# Refining an antibody Fv against a DUF2508 protein

The target is a DUF2508 domain-containing protein from *Lottiidibacillus patelloidae*: MWLFFRRNKLKKQYDNQLIETVSEIKKEYYQKKRILEQSIEPSQSILMEYKILEAKYFFYIKQLKVRKIRTEKLL

The starting Fv has a heavy chain (HC) and a light chain (LC): VH: EVQLVESGAEVKKPGSSVKVSCMASGGSLDDDLISWVRQAPGQGLEWMGGIIPLIDDINYAQKFQGRVTITADASTSTVYMELSSLRSEDTAVYYCARLKPYASGLFLVYGMDVWGQGTTVTVSS VL: QSALTQPASLSGSPGQSITISCSGSSSNTRYFLFVSWYQQHPGKAPKLIIYDDSKRPSGVSDRLSGSKSGTTASLTISGLQAEDEADYYCSSSLTPFETVFGGGTKLTVL

Predicted complex (target, then binder):
């Protein structure tokens, strides 16, 4: 009985951490996107950093789907 | 194997709104990016906006900001695009398309690999 | 006014090769990192034929090839056939939410 409740609590805690991680990456992704939109000719290293962050963002979005987590709003 | 099926053609008066639906068949849209692209008669393709339905992440082209609303209904695997304050120059075919990410080294690149059949919207007085 | 410039029309004879150009603005290079190409027959939706500058989706003929050099991308169609008569669009995006299309090229096969 108590092992079942512990298992469910750990699962919920991990899912909440994943949602928080996606929210943090989303904020960073859009912050860098805004900076790039204001740049005339961004350096190659800045563009590479942005594209790596984008790949990270989409990777974590896929983890939400794999874990069947549904969010109505992500801030 | 995924197909996008759009709602039927619409005839609208100036000043009204139109809401076009895009339903996934043979799969889910949850983590896909769905874009809306329009094409006026004899004209090129014009990106309007897009949504990631799973997380409700929505972006609009600046030209349409304030007139376009994109929404999703996960229970029906359907995305909607609503365009308000219609004018004659809004007469076009409206496409939904899935924007597929492809790996390119450490990066993602994109292609619209699945398209709806298009919805003709005619705005006439 | 597209940030991506294509010739409005081109023509070629059956069996020949033809190249459609797509030029990015020198003042806005962020739109020219990764180029895609779309083919559109009359009355039909566009079809993705090239992504990541030169890669073909499954089911696209190897007569269609893409390349990029500097701020110019090229779509080459070899062994031109009647079914290649269509409109062709280049596209570029830095992000999935910043898609820019070229003005399109009408290809006629004579």
């Amino acid at each position: 009985m108590w092992l079942f409740f512990r298992r469910n609590k750990l699962k919920k805690q991990y899912d909440n951490q994943l949602i928080e991680t996606v929210s943090e990456i989303k904020k960073e992704y859009y912050q860098k996107k805004r900076i790039l939109e204001q740049s005339i000719e961004p350096s190659q290293s800045i563009l590479m950093e942005y594209k790596i962050l984008e790949a990270k963002y989409f990777f974590y979005i896929k983890q939400l789907k794999v874990r069947k987590i549904r969010t109505e709003k992500l801030l | 194997e995924v197909q996008l099926v759009e709602s039927g053609a619409e005839v609208k008066k100036p000043g009204s709104s139109v809401k076009v639906s895009c339903m996934a068949s043979g799969g889910s849209l949850d983590d896909d990016l769905i874009s809306w692209v329009r094409q006026a008669p004899g004209q090129g393709l014009e990106w309007m906006g897009g949504i990631i339905p799973l997380i409700d992440d929505i972006n609009y082209a600046q030209k349409f900001q304030g007139r376009v609303t994109i929404t999703a209904d996960a229970s029906t695997s359907t995305v909607y695009m609503e365009l308000s304050s219609l004018r004659s120059e809004d007469t076009a075919v409206y496409y939904c398309a899935r924007l597929k990410p492809y790996a390119s080294g450490l990066f993602l690149v994109y292609g619209m690999d699945v398209w709806g059949q298009g919805t003709t919207v005619t705005v006439s007085s | 006014q597209s940030a991506l410039t294509q010739p409005a029309s081109l023509s070629g004879s059956p069996g020949q090769s033809i190249t459609i150009s797509c030029s990015g603005s020198s003042s806005n290079t962020r739109y020219f990192l990764f180029v895609s190409w779309y083919q559109q027959h009359p009355g039909k939706a566009p079809k993705l034929i090239i992504y990541d500058d030169s890669k073909r989706p499954s089911g696209v003929s190897d007569r269609l090839s893409g390349s990029k050099s500097g701020t110019t991308a090229s779509l080459t169609i070899s062994g031109l056939q009647a079914e290649d008569e269509a409109d062709y669009y280049c596209s570029s995006s830095l992000t999935p939410f910043e898609t820019v299309f070229g003005g399109g090229t009408k290809l006629t096969v004579l």

Numbering is sequential along each chain, and residues without an HC or LC label belong to the target. All structures and binding outcomes here are computed predictions, not measurements.

The site is largely helical. HC I52, HC L54 and HC I55 in CDR-H2 cover a hydrophobic patch around Y57, F58, I61 and L64, while HC D57 and HC N59 hydrogen-bond to Y30. In CDR-H1, HC D31 pairs with K62 and K65. CDR-H3 and the light chain meet the stretch from L47 to F58. Each step mutates the template, meaning the best design so far.

## Step 1. HC 57 and 107, LC 27

The mutations are D to W at HC position 57, F to L at HC position 107 and S to I at LC position 27. The variant is predicted to bind much more weakly.

In the template, HC D57 hydrogen-bonds to Y30 and Y57, HC F107 rests against M48, K51 and I52, and LC S27 only grazes I40. Tryptophan cannot accept hydrogen bonds as a carboxylate does, which may explain the loss. The variant cannot be placed reliably on the target, however, so its contacts are unknown.

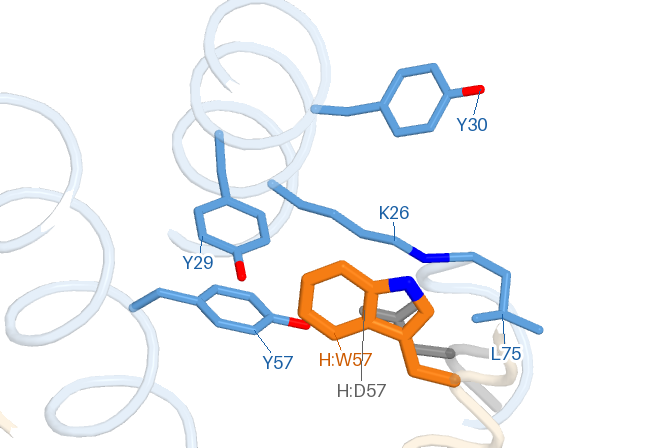
D to W at HC position 57 near Y30 and Y57, with the old side chain gray, the new one orange and target residues blue. Only one of the repeated predictions is pictured each time, with dashes for its possible hydrogen bonds; the description keeps to bonds found in a majority of the models.

## Step 2. HC 52 and 55

Changing I to K at HC position 52 and I to R at HC position 55 makes predicted binding far weaker.

HC I52 ordinarily contacts F58 and I61, and HC I55 lies against Y57, I61 and L74. No dependable pose emerges for the variant. Burying two charges on this nonpolar patch is probably costly, especially on a lysine-rich target.

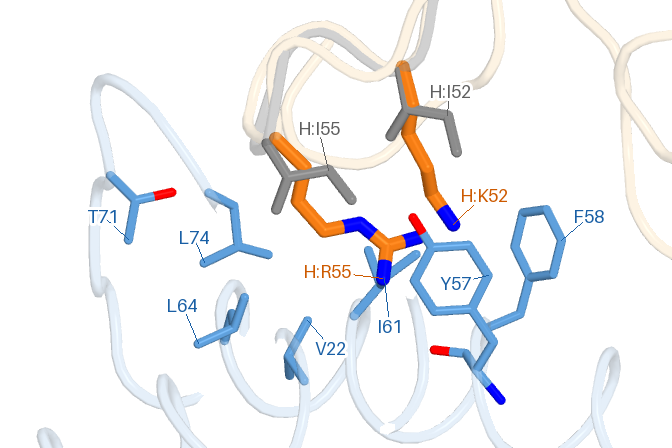
I to K at HC position 52 and I to R at HC position 55, overlaid on the template pose beside Y57, F58 and I61.

## Step 3. HC 31, 54 and 57

The HC receives D to E at position 31, L to E at position 54 and D to F at position 57. This combination is predicted to bind much more weakly.

Its placement is uncertain, leaving only the old contacts as a guide. HC E31 keeps the charge that paired with K62 and K65, but HC E54 puts a carboxylate where leucine met L64, and HC F57 cannot hydrogen-bond to the tyrosines. Either of the last two could be responsible.

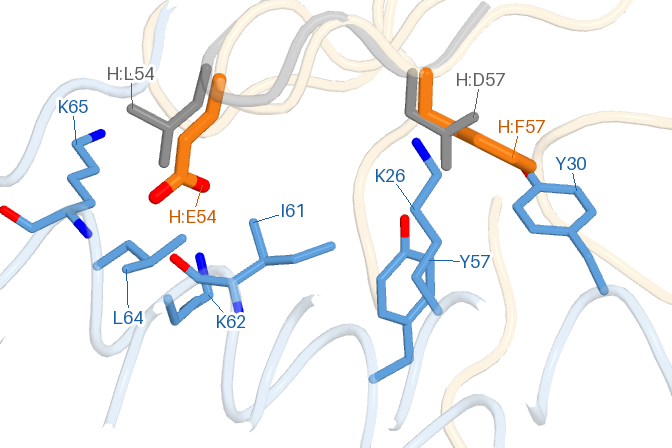
L to E at HC position 54 and D to F at HC position 57, overlaid on the template pose near Y30, Y57, L64 and K65.

## Step 4. HC 31 and 57

With D to E at HC position 31 and D to S at HC position 57, the Fv is predicted to bind far more weakly.

HC E31 keeps the salt bridge to K65 but loses K62, and HC S57 bonds to Y30 but not Y57. Neighboring CDR-H2 residues also lose packing with I61, L64 and L74, although LC R30 gains a bond to the L36 backbone. Preserving charge or polarity seems insufficient when side-chain reach changes.

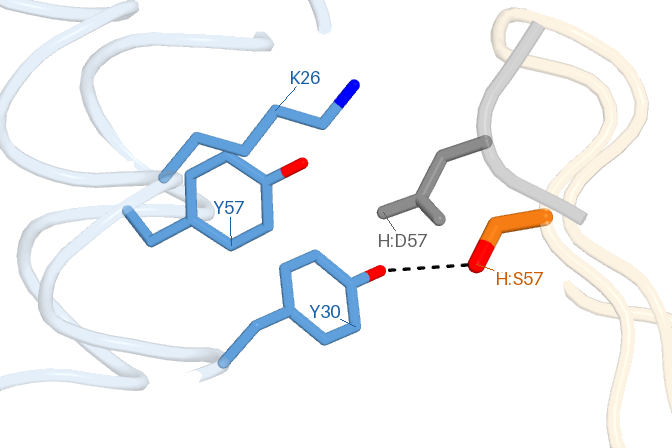
D to S at HC position 57, with K26, Y30 and Y57.

## Step 5. HC 31, LC 95

This step pairs D to W at HC position 31 with T to K at LC position 95. Predicted binding weakens sharply.

HC W31 lies against L64, K65, K68 and I69 but gives up the salt bridges to K62 and K65. LC K95 trades packing on Y50 for a salt bridge to E37. The new contacts apparently fail to repay those lost, suggesting that the target's lysines prefer an acidic partner.

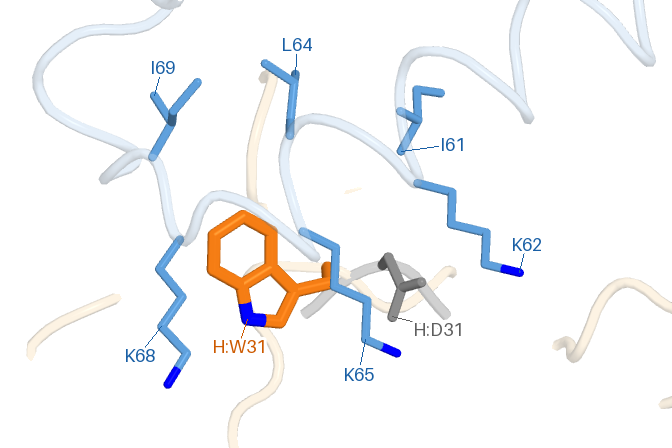
D to W at HC position 31, with K62, L64, K65, K68 and I69.

## Step 6. HC 30, 54 and 57

The HC mutations are D to E at position 30, L to S at position 54 and D to Y at position 57. Much weaker binding is predicted.

The variant has no trustworthy pose. HC D30 was only brushing R70, so the likelier causes are serine's poor coverage of L64 and K65 and a bulky ring where aspartate linked Y30 and Y57.

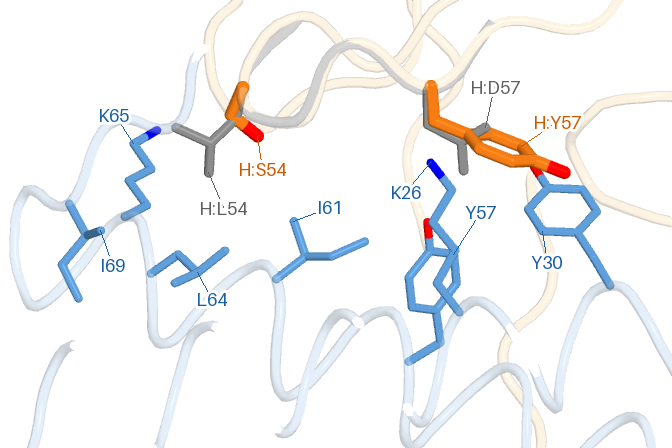
L to S at HC position 54 and D to Y at HC position 57, overlaid on the template pose with Y30, Y57, L64 and K65.

## Step 7. HC 110, LC 97

A variant with Y to D at HC position 110 and F to Y at LC position 97 is predicted to bind far more weakly.

HC Y110 in CDR-H3 touches and hydrogen-bonds to E54, whereas aspartate finds no lasting partner. LC position 97 goes from skimming Y30 to resting on Y29, and LC E98 gains a salt bridge to K33. Given those gains, a negative charge near E54 is a plausible cause, though it is not tested alone.

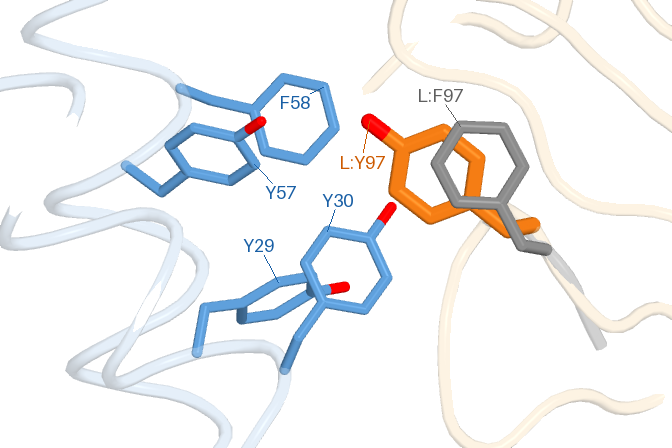
F to Y at LC position 97, with Y29, Y30, Y57 and F58.

## Step 8. HC 107 and 110, LC 27

Here F to M at HC position 107 joins Y to S at HC position 110 and S to T at LC position 27. Predicted binding is about the same, and the template stays.

HC M107 retains M48 and K51 but loses I52, HC S110 has no steady contact, and LC T27 still grazes I40. CDR-L3 adds packing on L36 and E54. The tyrosine's bond to E54 therefore looks dispensable, supporting the idea that charge matters in step 7.

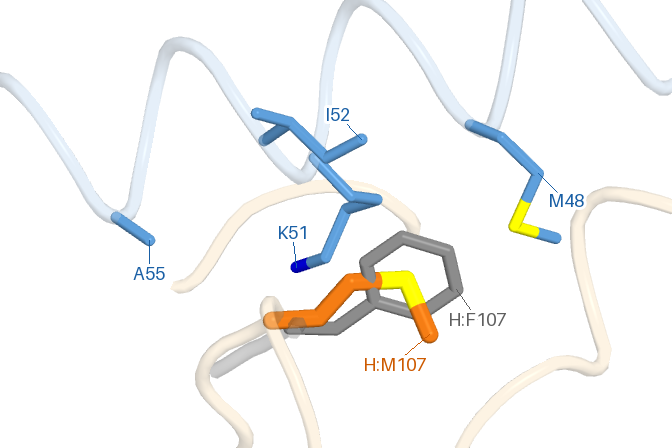
F to M at HC position 107, with M48, K51, I52 and A55.

## Step 9. HC 54 and 55, LC 27

The mutations are L to Y at HC position 54, I to L at HC position 55 and S to A at LC position 27. The variant is predicted to bind about as tightly as the template and is not kept.

HC Y54 leaves L64 but contacts I61, K65 and T71 and bonds to the I69 backbone. HC L55 keeps Y57 and I61 while losing L74, and LC A27 meets E41. Among other shifts, HC D57 loses its bond to Y57 and HC N59 exchanges its bond to Y30 for one to K33. Gains and losses appear to cancel.

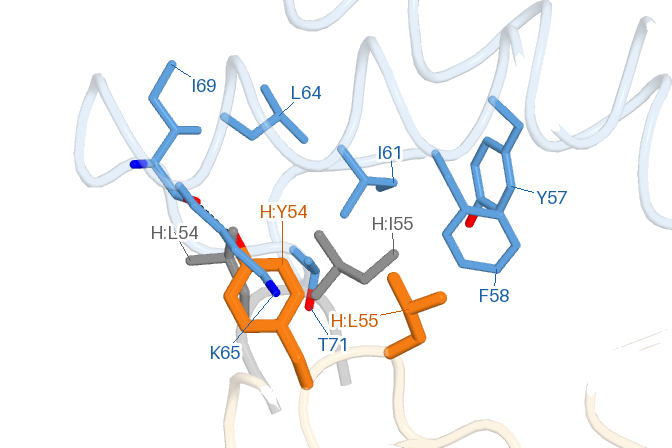
L to Y at HC position 54 and I to L at HC position 55, with Y57, I61, K65, I69 and T71.

## Step 10. HC 30, 57 and 59

The HC takes D to Q at position 30, D to K at position 57 and N to W at position 59. Together they weaken predicted binding greatly.

No reliable complex is obtained. HC D30 is peripheral in the template, but HC D57 and HC N59 both bond to Y30. Reversing one's charge and enlarging the other probably disrupts this polar arrangement.

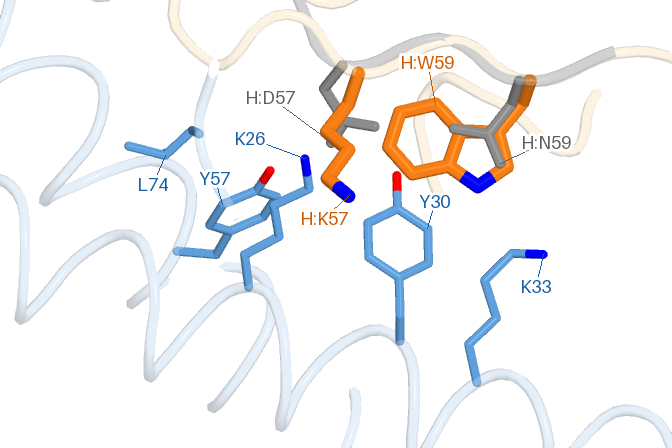
D to K at HC position 57 and N to W at HC position 59, overlaid on the template pose near K26, Y30, K33 and Y57.

## Step 11. HC 28 and 110

With S to D at HC position 28 and Y to F at HC position 110, the Fv is predicted to bind more tightly. It becomes the template.

HC S28 had no steady partner, but aspartate forms a salt bridge to K65, and HC D30 now does too. HC F110 leaves E54 to lie against F58. Both charge complementarity and aromatic packing could contribute, and this pair cannot separate them.

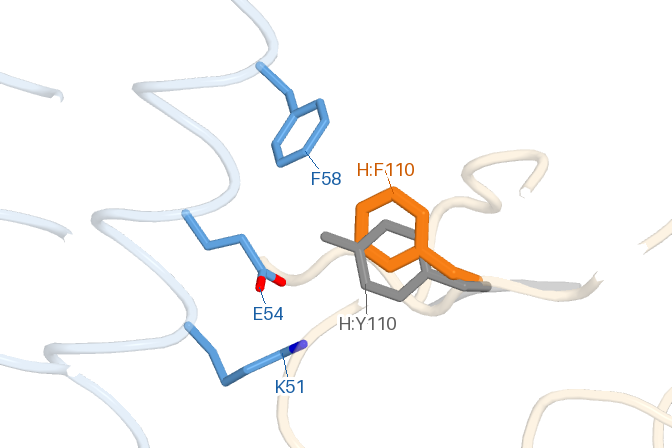
Y to F at HC position 110, with K51, E54 and F58.

## Step 12. HC 57 and 108, LC 98

This step combines D to L at HC position 57, L to G at HC position 108 and E to K at LC position 98. The result is predicted to bind much more weakly than the new template.

Leucine cannot supply the bonds to Y30 and Y57, and glycine removes the side chain covering A55 and F58. LC K98 might relieve repulsion from E37, but without a credible pose any such benefit remains speculation.

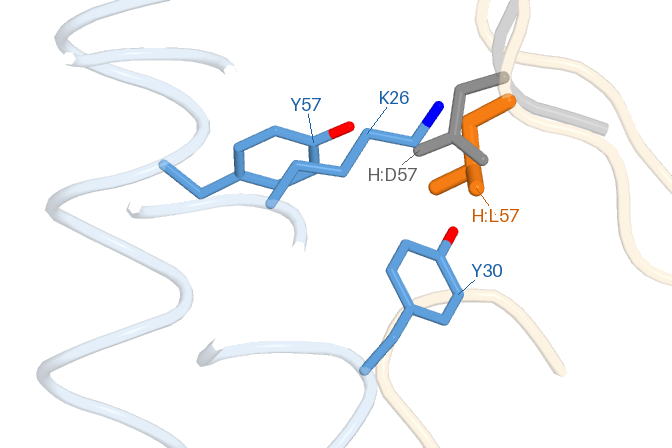
D to L at HC position 57, overlaid on the template pose with K26, Y30 and Y57.

## Step 13. HC 55, LC 96

Changing I to V at HC position 55 and P to L at LC position 96 leaves predicted binding essentially unchanged, so neither is carried forward.

The shorter HC V55 keeps I61 and L74 but loses Y57 and T71. LC L96 exchanges F58 for Y29, E54 and Y57, and its backbone bonds to Y29 and E54. These additions may offset the reduced CDR-H2 packing.

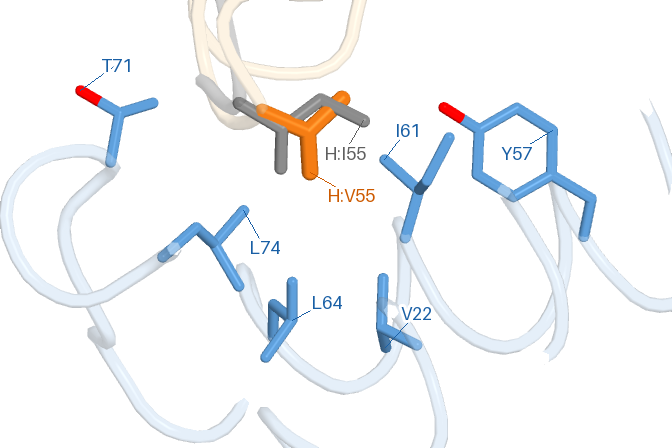
I to V at HC position 55, with Y57, I61, T71 and L74.

## Step 14. HC 33 and 106, LC 94

The mutations are L to V at HC position 33, L to P at HC position 106 and L to Y at LC position 94. The variant is predicted to bind more tightly, and all three enter the template.

HC V33 meets F58, whereas leucine had no persistent contact. HC P106, like its predecessor, just brushes A55. LC Y94 loses L36 but keeps Y50 and its backbone bond to K51, while LC T95 gains a hydrogen bond to Y50. A better fit around F58 and Y50 is a reasonable explanation, though no single mutation can be credited.

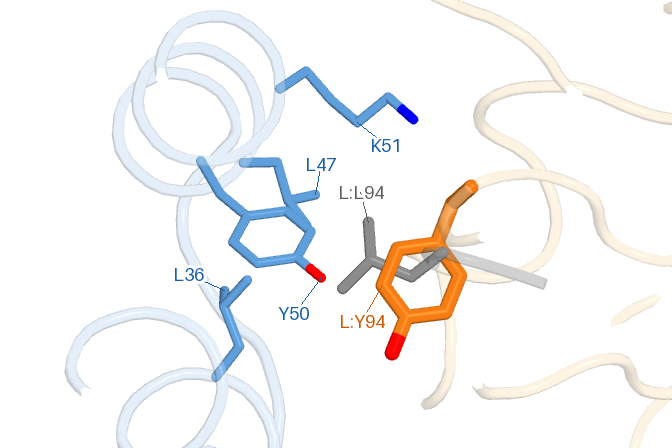
L to Y at LC position 94, with L36, L47, Y50 and K51.

## Step 15. HC 56 and 104, LC 96

Here D to N at HC position 56 accompanies S to R at HC position 104 and P to A at LC position 96. Predicted binding holds level, and the template is retained.

Neither HC position engages the target steadily before or after. LC A96 preserves the contact with F58 and bonds through its backbone to E54, with no evident net benefit.

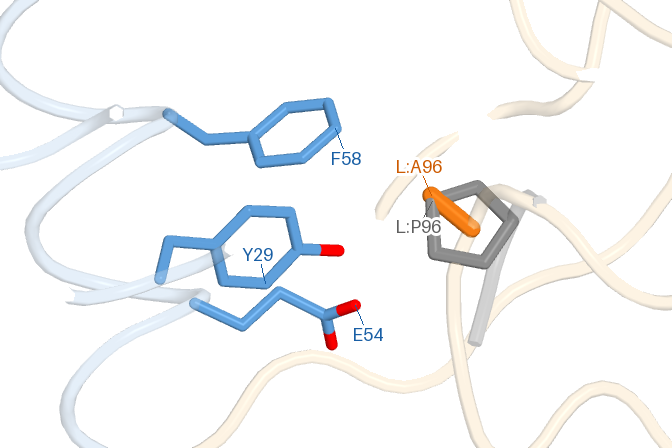
P to A at LC position 96, with Y29, E54 and F58.

## The resulting design

The best design comes from step 14. Its HC carries S to D at position 28, L to V at 33, L to P at 106 and Y to F at 110, and its LC carries L to Y at 94.

Its sequence is: VH: EVQLVESGAEVKKPGSSVKVSCMASGGDLDDDVISWVRQAPGQGLEWMGGIIPLIDDINYAQKFQGRVTITADASTSTVYMELSSLRSEDTAVYYCARLKPYASGPFLVFGMDVWGQGTTVTVSS VL: QSALTQPASLSGSPGQSITISCSGSSSNTRYFLFVSWYQQHPGKAPKLIIYDDSKRPSGVSDRLSGSKSGTTASLTISGLQAEDEADYYCSSSYTPFETVFGGGTKLTVL

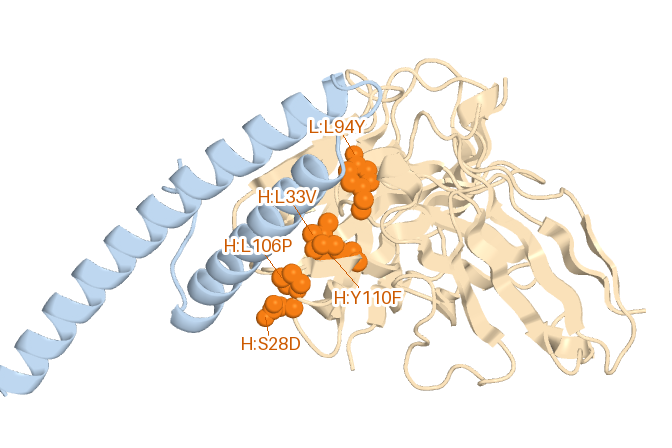
The whole final complex, with the target pale blue, the binder pale orange and side chains that differ from the start as orange spheres.

The predictions favor a nonpolar center over F58 and I61, supplied by aliphatic side chains at HC positions 33, 52, 55 and 108 and phenylalanine at HC position 110. Sizeable hydrophobic or aromatic residues suit HC positions 54 and 107. LC Y94 and LC T95 cover Y50, while the backbones of LC Y94 and HC L108 hold K51. LC position 96 appears tolerant.

Around that center, the predictions favor aspartates at HC positions 28, 30 and 31, facing K62 and K65, and HC D57 linking Y30 and Y57 with HC N59 beside it. Every variant replacing HC D57 is predicted to bind far more weakly, although each carries other mutations. The changes to avoid are disturbing that aspartate or HC D31, putting charge on the hydrophobic patch, and placing an acid at HC position 110 near E54.